# Editing a minibinder against a HipA N-terminal subdomain 1 protein

The target is a HipA N-terminal subdomain 1 domain-containing protein from Alphaproteobacteria.

Target sequence: MHRRELLTTTANPDARHDYLVELSGEPAPGTRLTLRYVPDRLIAKPDGFAAYLASAPTDGTLEGLALSTLDDVNNELVPRWAEVTAERSSPVPHRVLVEDRQPNWDNPHLFSRMKRI

Starting binder sequence: EVTKEEKRKFQVEVIKEYLKAKGKVTDEEKLEKVAKKILDLDPDLNAYKKARKYADNDELWELLNQ

Folding the sequences together gives this model.
Amino acid sequence: MHRRELLTTTANPDARHDYLVELSGEPAPGTRLTLRYVPDRLIAKPDGFAAYLASAPTDGTLEGLALSTLDDVNNELVPRWAEVTAERSSPVPHRVLVEDRQPNWDNPHLFSRMKRI
Amino acid sequence: EVTKEEKRKFQVEVIKEYLKAKGKVTDEEKLEKVAKKILDLDPDLNAYKKARKYADNDELWELLNQ
Repeated sequence: MHRRELLTTTANPDARHDYLVELSGEPAPGTRLTLRYVPDRLIAKPDGFAAYLASAPTDGTLEGLALSTLDDVNNELVPRWAEVTAERSSPVPHRVLVEDRQPNWDNPHLFSRMKRI
Repeated sequence: EVTKEEKRKFQVEVIKEYLKAKGKVTDEEKLEKVAKKILDLDPDLNAYKKARKYADNDELWELLNQ
């Protein structure tokens, strides 16, 4: 089983409505990873996300973690938009933000609300 | 319950949308066939990266759209 297959999914209950889902956790002590996405056909199961984080490699860069997580999310969730933020506070504050979206999808009203969250 | 086959179908649709966005237009059956072929190429790339790679390259498009 490929590690990305731990990102188990179920059907989006309402694919006609754009809404934001946020899931977060610590793949390793001192590292926080946050997924925010707008579902298309699929939503992530929380237990699957927790298992996915628990299996994270511990020997790569923060940038690599963020980028590989986004790759896996795009493959397994197929979202309209997704953002992965990875952060550590030591030895200095270090944050990596990566995002992607399907072509032709945009939702400026939803993005405006994301800034206030 | 979402099967692997249903997930593959959604990935194919994303690739088709990228191709259309870059002006790679043909009949729907050929577009579907090309998108499925793209999904199977470059197994280390996610579907969105594959879509961009092949949609941005006219020579690869022409080769796949035969």

All structures and outcomes here were computed with a structural model, so they are plausible predictions that no measurement has confirmed.

## Trial 1: Position 14

With the starting binder as the parent sequence, V to N at position 14 was predicted to be harmful. V14, in the binder's first helix, had rested against the target's Q102, but the variant could not be placed reliably on the target. Asparagine is more polar than valine and less comfortable in a helix, and either property may have mattered. The edit was dropped.

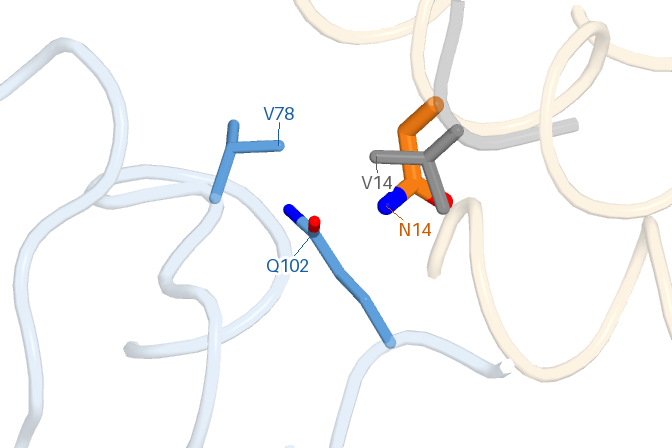
V to N at position 14 near the target's V78 and Q102, with the old side chain gray, the new one orange and target residues blue. Throughout, dashed lines are the polar contacts of just the one model drawn; only those that persist from model to model count as bonds in the text.

## Trial 2: Positions 46 and 48

Together, N to S at position 46 and Y to D at position 48 were predicted to be harmful and were discarded. The binder's loop residue N46 had hydrogen-bonded to the target's D71 and touched N74. Y48, in the binder's third helix, had lain against the target's N74, V78, R101 and Q102 and hydrogen-bonded to the backbone of P79. The variant had no dependable placement. Both replacements were smaller, and aspartate added a charge, but their effects could not be separated.

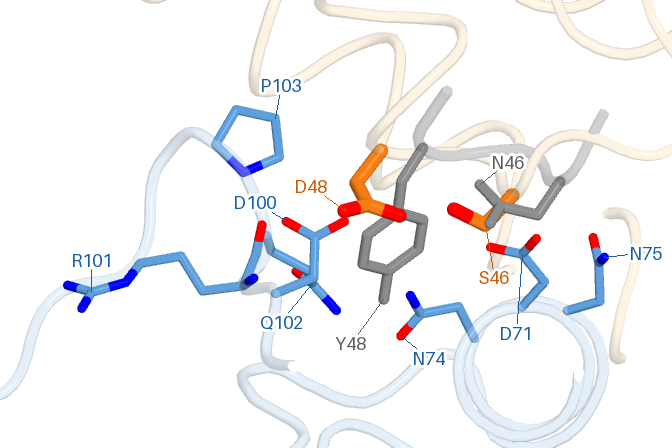
N to S at position 46 and Y to D at position 48, with the target's D71, N74, R101 and Q102.

## Trial 3: Positions 14 and 48

The pairing of V to L at position 14 with Y to E at position 48 was predicted to be very harmful. The model no longer settled on a bound arrangement. Leucine kept position 14 nonpolar, whereas glutamate put a flexible acid where a ring had met the target's V78 and its neighbors. That made position 48 the chemical suspect, without clearing the leucine. Neither edit was kept.

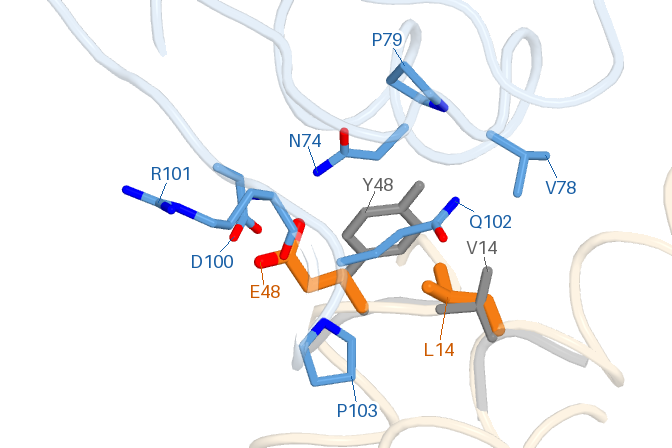
V to L at position 14 and Y to E at position 48, laid onto the parent's pose near the target's V78, P79 and Q102.

## Trial 4: Positions 14 and 18

V to F at position 14 and Y to L at position 18 were jointly predicted to be harmful, so the parent sequence stayed. These residues, a helical turn apart, had touched the target's Q102 and P103, respectively. Moving the aromatic bulk from one to the other left the binder's placement uncertain. Crowding at 14 and lost coverage at 18 were both possible causes.

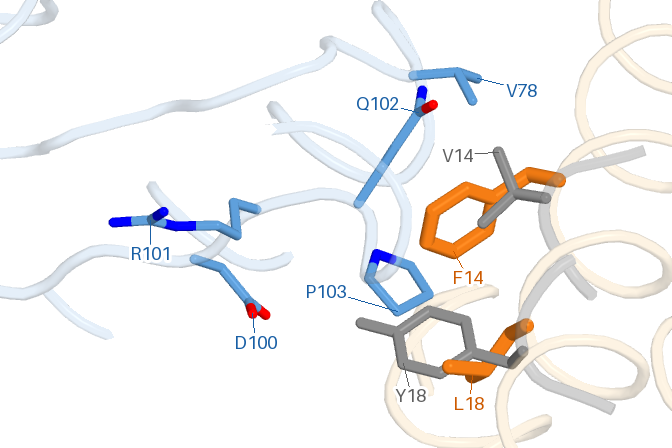
V to F at position 14 and Y to L at position 18, with the target's V78, Q102 and P103.

## Trial 5: Position 49

K to R at position 49 was predicted to be harmless, though no improvement, and was not adopted. K49, in the binder's third helix, had formed a salt bridge with the target's D71. Arginine only grazed D71 and D100, while small contacts appeared elsewhere, including binder Y48 with target P103. Keeping a positive charge near these acids may have been enough without a firm salt bridge.

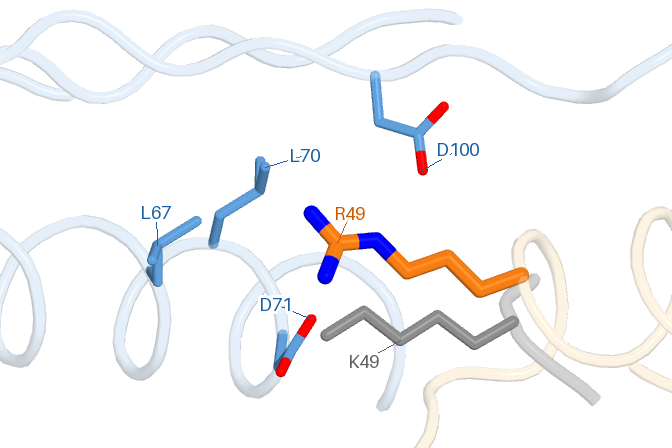
K to R at position 49, with the target's D71 and D100.

## Trial 6: Position 47

The edit A to Y at position 47 was predicted to be harmless but brought no gain. Tyrosine preserved alanine's backbone hydrogen bond to the target's N75, added one to the backbone of N74, and leaned against N74, N75 and V78. However, the binder's neighboring Y48 lost its contact with V78 and its hydrogen bond to P79. The new ring seemed to trade contacts with its neighbor, and A47 was retained.

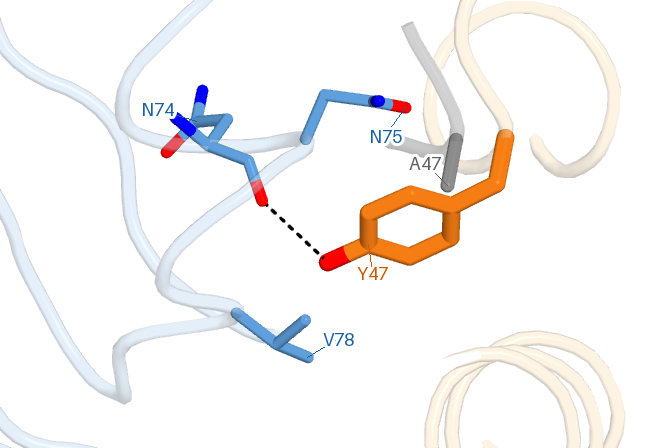
A to Y at position 47, with the target's N74, N75 and V78.

## Trial 7: Position 48

On its own, Y to S at position 48 was predicted to be harmful and was rejected. No trustworthy complex emerged. Serine has a hydroxyl, as tyrosine does, but is far too short to span the target's N74, V78, R101 and Q102. Because it is uncharged, the result suggested that removing the ring was costly even without introducing an acid.

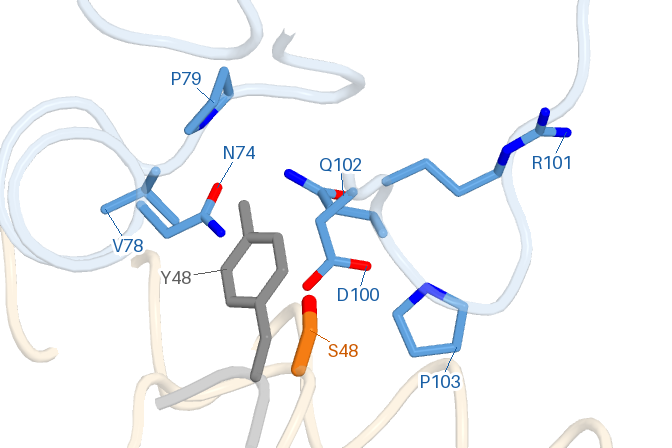
Y to S at position 48, with the target's N74, V78, P79, R101 and Q102.

## Trial 8: Position 18

Y to L at position 18, now tried alone, was predicted to be harmful. Y18 had lain against P103 in a target loop, and with leucine the model was unsure where the binder belonged. Flat aromatic rings often stack well against proline, which a branched side chain may not have reproduced. This edit could have accounted for the outcome of trial 4, leaving F14 unjudged. The parent sequence was unchanged.

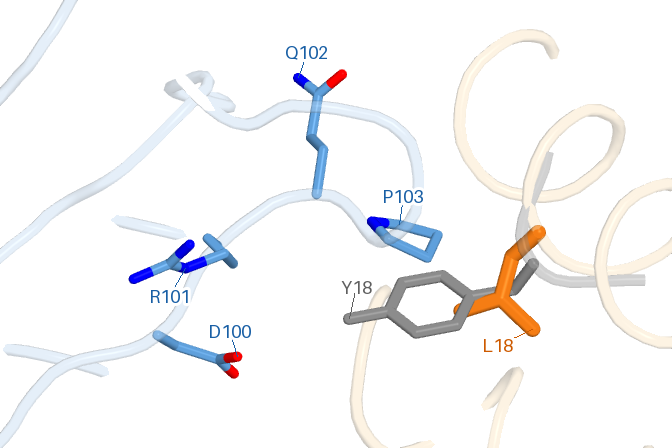
Y to L at position 18, with the target's Q102 and P103.

## Trial 9: Positions 10 and 49

Combining F to D at position 10 with K to N at position 49 was predicted to be harmful, and both were set aside. The binder's F10 had nestled among the target's R41, L42 and V78, while K49 had paired with D71. The variant lacked a reliable pose. An acid beside leucine and valine would be costly to bury, and asparagine cannot form a salt bridge, so either edit could have been responsible.

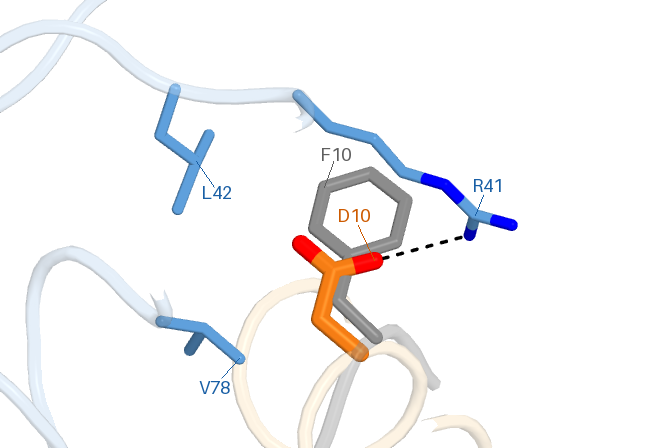
F to D at position 10, with the target's R41, L42 and V78.

## Trial 10: Positions 7 and 18

K to R at position 7, made with Y to L at position 18, was predicted to be harmful. The binder's K7 had touched the target's L42 and formed a salt bridge with E76. Arginine kept the charge, but the complex was too uncertain to show whether it kept those contacts. Since L18 had already been unfavorable alone, little could be inferred about R7. Neither edit went forward.

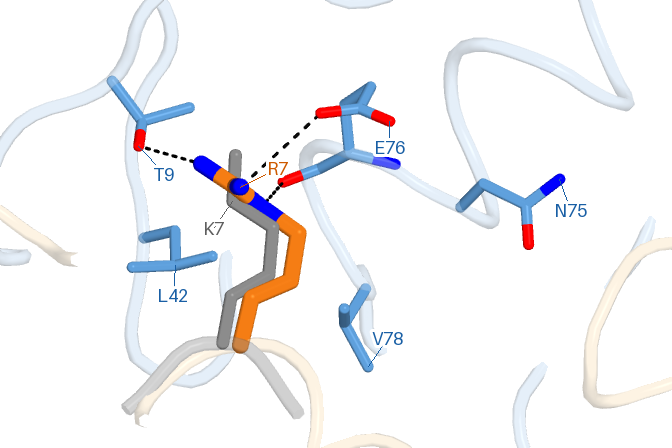
K to R at position 7, with the target's L42 and E76.

## Trial 11: Positions 10 and 18

F to L at position 10 and Y to F at position 18 were together predicted to be very helpful, and the variant became the parent sequence. L10 still met the target's R41, L42 and V78, and F18 still lay against P103. Elsewhere, binder V14 reached target V78, binder A21 reached P103, and Y48 gained a hydrogen bond to Q102. The binder's K7 and N46 lost contact with L42 and N74, respectively.

Both edits trimmed a side chain while leaving it hydrophobic, which may have let the first helix settle more snugly. Unlike leucine at 18, phenylalanine preserved a ring against the proline. Neither edit was tried alone, so the credit belonged to the pair.

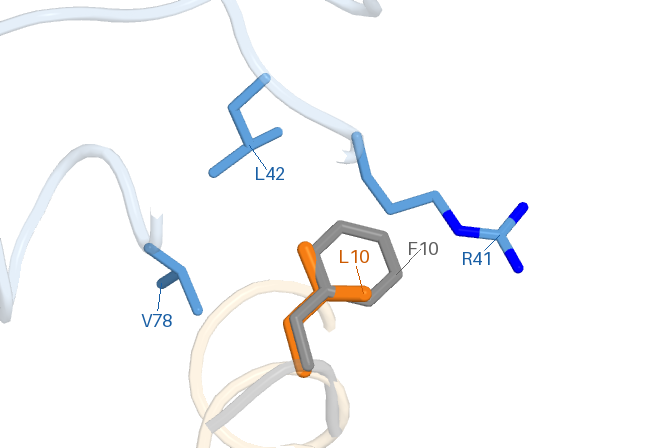
F to L at position 10, with the target's R41, L42 and V78.

## Trial 12: Position 11

Q to R at position 11 was predicted to be helpful. In the binder's first helix, arginine maintained glutamine's hydrogen bond to the backbone of the target's N75 and added a salt bridge with E76. Binder K7 also regained target L42 and hydrogen-bonded to the backbone of L7. These gains apparently outweighed the repulsion expected from the target's nearby R4. R11 joined L10 and F18 in the parent sequence.

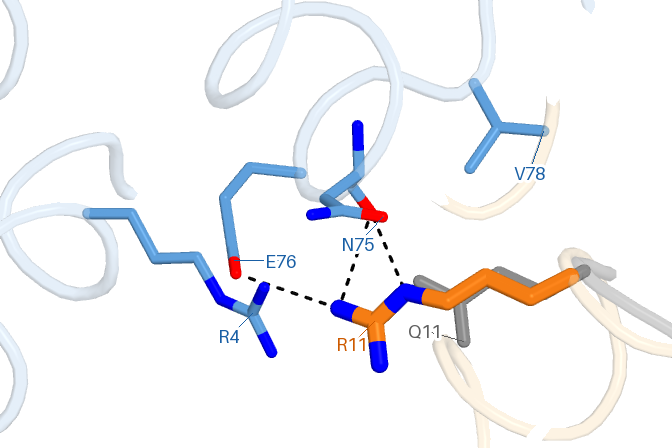
Q to R at position 11, with the target's R4, N75 and E76.

## Trial 13: Position 4

The charge reversal K to E at position 4 was predicted to be harmless, with no benefit, and was not kept. It replaced a salt bridge to the target's E5 with a negative charge near both E5 and E76. Binder V2 lost its backbone hydrogen bond with target T9, and binder K7 lost its contacts with L7 and T9. The contacts did not explain why these losses cost so little.

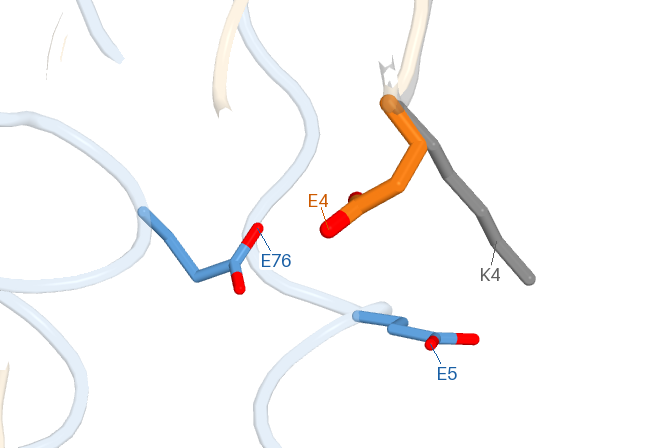
K to E at position 4, with the target's E5 and E76.

## Trial 14: Positions 4 and 48

When K to E at position 4 accompanied Y to L at position 48, the result was predicted to be very harmful. The model could not place this variant with any certainty. E4 had been tolerated alone, which pointed toward the loss of Y48 and its hydrogen bonds to the target's P79 and Q102, although the edits might have compounded each other. Both were dropped.

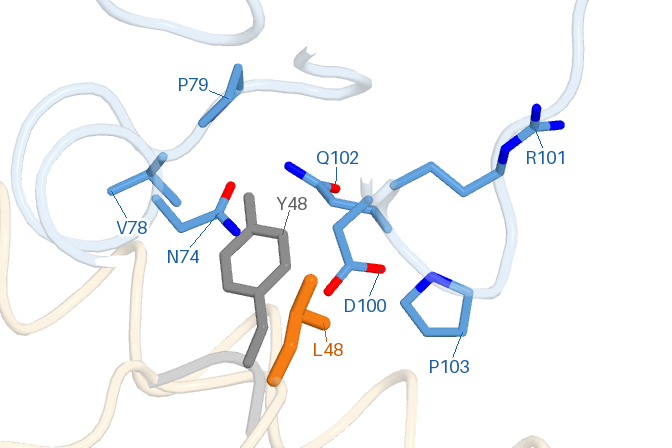
Y to L at position 48, with the target's V78, P79 and Q102.

## Trial 15: Positions 1 and 48

E to S at position 1 plus Y to L at position 48 was predicted to be very harmful, and the parent sequence stood. E1, at the binder's tip, had formed a salt bridge with the target's K45 in the starting design but touched T8 in the parent sequence. The variant's position on the target was unresolved. Sharing L48 with the previous trial strengthened the suspicion on that edit.

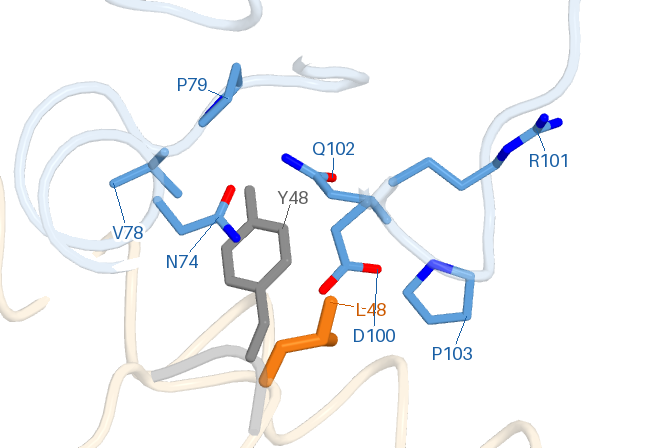
Y to L at position 48, with the target's N74, V78, R101 and Q102.

## Trial 16: Position 48

By itself, Y to L at position 48 was predicted to be very harmful and was rejected. Of tyrosine's contacts, leucine kept only the one with the target's Q102, and it made neither hydrogen bond. Binder L10 also lost target V78, A21 lost P103, and K7 lost L7. A new hydrogen bond from binder R52 to the backbone of target R101 did not compensate. Hydrophobicity alone seemed insufficient here, and tyrosine's reach probably helped seat the first helix too.

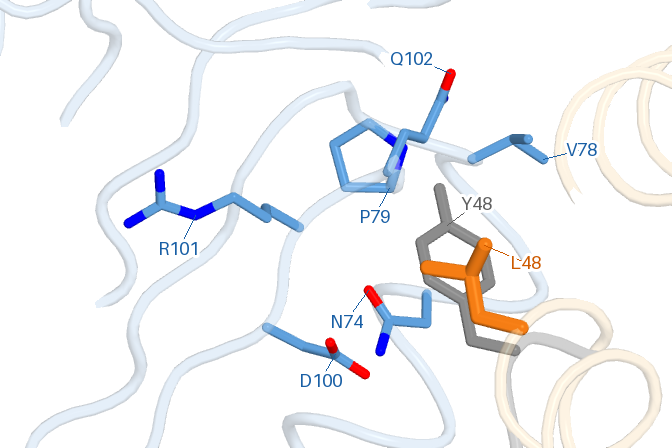
Y to L at position 48, with the target's N74, V78, P79, R101 and Q102.

## Trial 17: Positions 1 and 4

As a pair, E to S at position 1 and K to E at position 4 were predicted to be harmful and were not retained. S1 gave up the contact with the target's T8 and merely brushed T9, while E4 again faced E5 and E76. Binder V2 and K7 lost the same contacts as in trial 13, although Y48 gained one with target D100. Since E4 alone had been tolerated, the cost probably came from S1 or from weakening both positions at once.

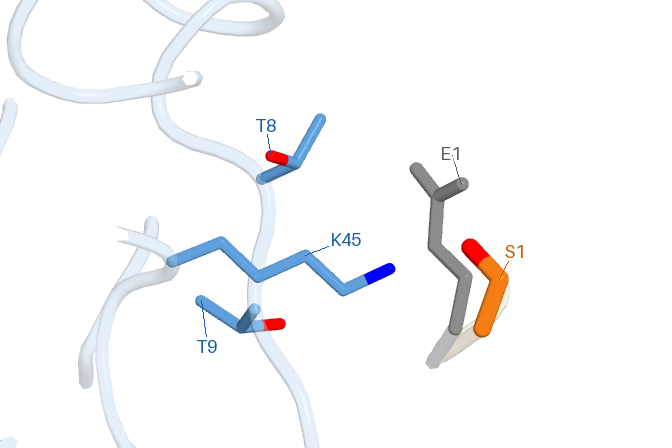
E to S at position 1, with the target's T8, T9 and K45.

## Trial 18: Position 63

L to I at position 63 was predicted to be harmless. Neither side chain, in the binder's fourth helix, made lasting contact with the target, which fit the neutral result of this conservative swap. A hydrogen bond appeared elsewhere, between binder E17 and target N104, but brought no overall gain. L63 stayed.

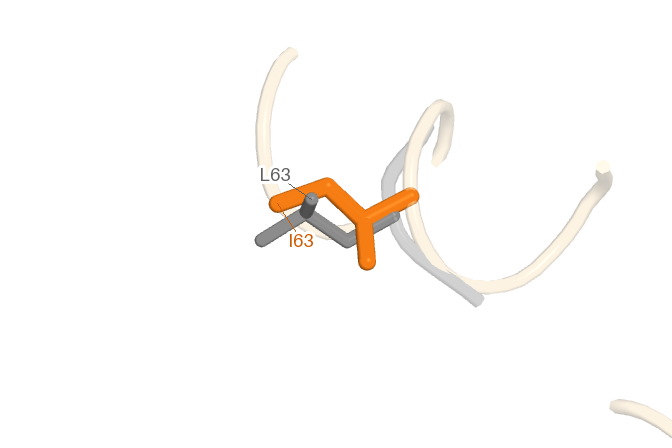
L to I at position 63, with no target residue close enough to be drawn.

## Trial 19: Positions 45 and 48

L to M at position 45 with Y to L at position 48 was predicted to be very harmful, and neither was kept. The binder's loop position 45 had no persistent target contact before or after. L48 only skimmed the target's N74, D100, R101 and P103. Binder K7, R11 and N46 found new contacts around target N75 and E76, but V2, K7 and A47 lost hydrogen bonds. The outcome resembled that of L48 alone, with no sign of rescue by methionine.

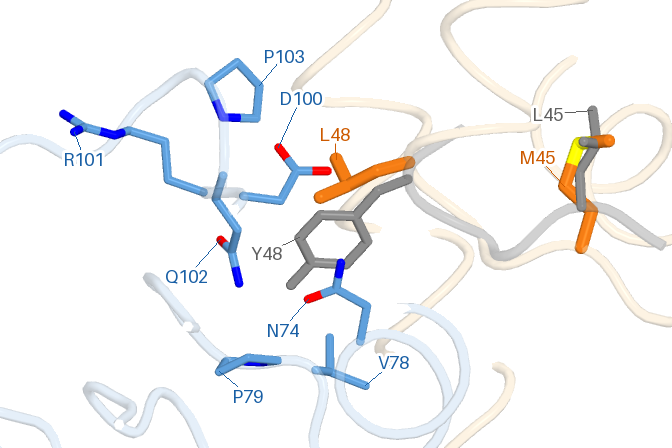
L to M at position 45 and Y to L at position 48, with the target's N74, V78, R101 and Q102.

## The final design and what the target wants

The best design came from trial 12 and carried F to L at position 10, Q to R at position 11 and Y to F at position 18. It was predicted to be far better than the start, with a confidently modelled interface.

Final binder sequence: EVTKEEKRKLRVEVIKEFLKAKGKVTDEEKLEKVAKKILDLDPDLNAYKKARKYADNDELWELLNQ

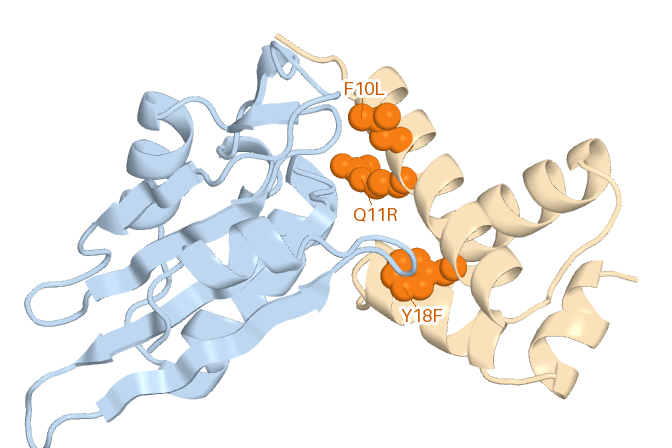
The final complex, with the target pale blue, the binder pale orange and side chains that differ from the start as orange spheres.

Above all, the predictions favored tyrosine at binder position 48, spanning the target's N74, V78, R101 and Q102 and hydrogen-bonding to Q102 and the P79 backbone. Along the first helix, they favored a hydrophobic residue at 10 against R41, L42 and V78, valine at 14 against V78 and Q102, and an aromatic ring at 18 against P103. L10 with F18 was the best combination tried.

Around this core, the predictions favored arginine at binder position 11, reaching the target's E76 and the N75 backbone. The final design also paired binder K4, K7, K49 and R52 with target E5, E76, D71 and D100, respectively, and hydrogen-bonded binder V2, N46 and A47 to target T9, D71 and N75. Not every such contact appeared essential, as single edits at 4, 47 and 49 were tolerated.

The predictions argued most clearly against serine or leucine at 48, leucine at 18 and asparagine at 14. Acids at 10 or 48 also looked unfavorable, though they were tried only alongside other edits, as did shortening E1 while reversing the charge at position 4.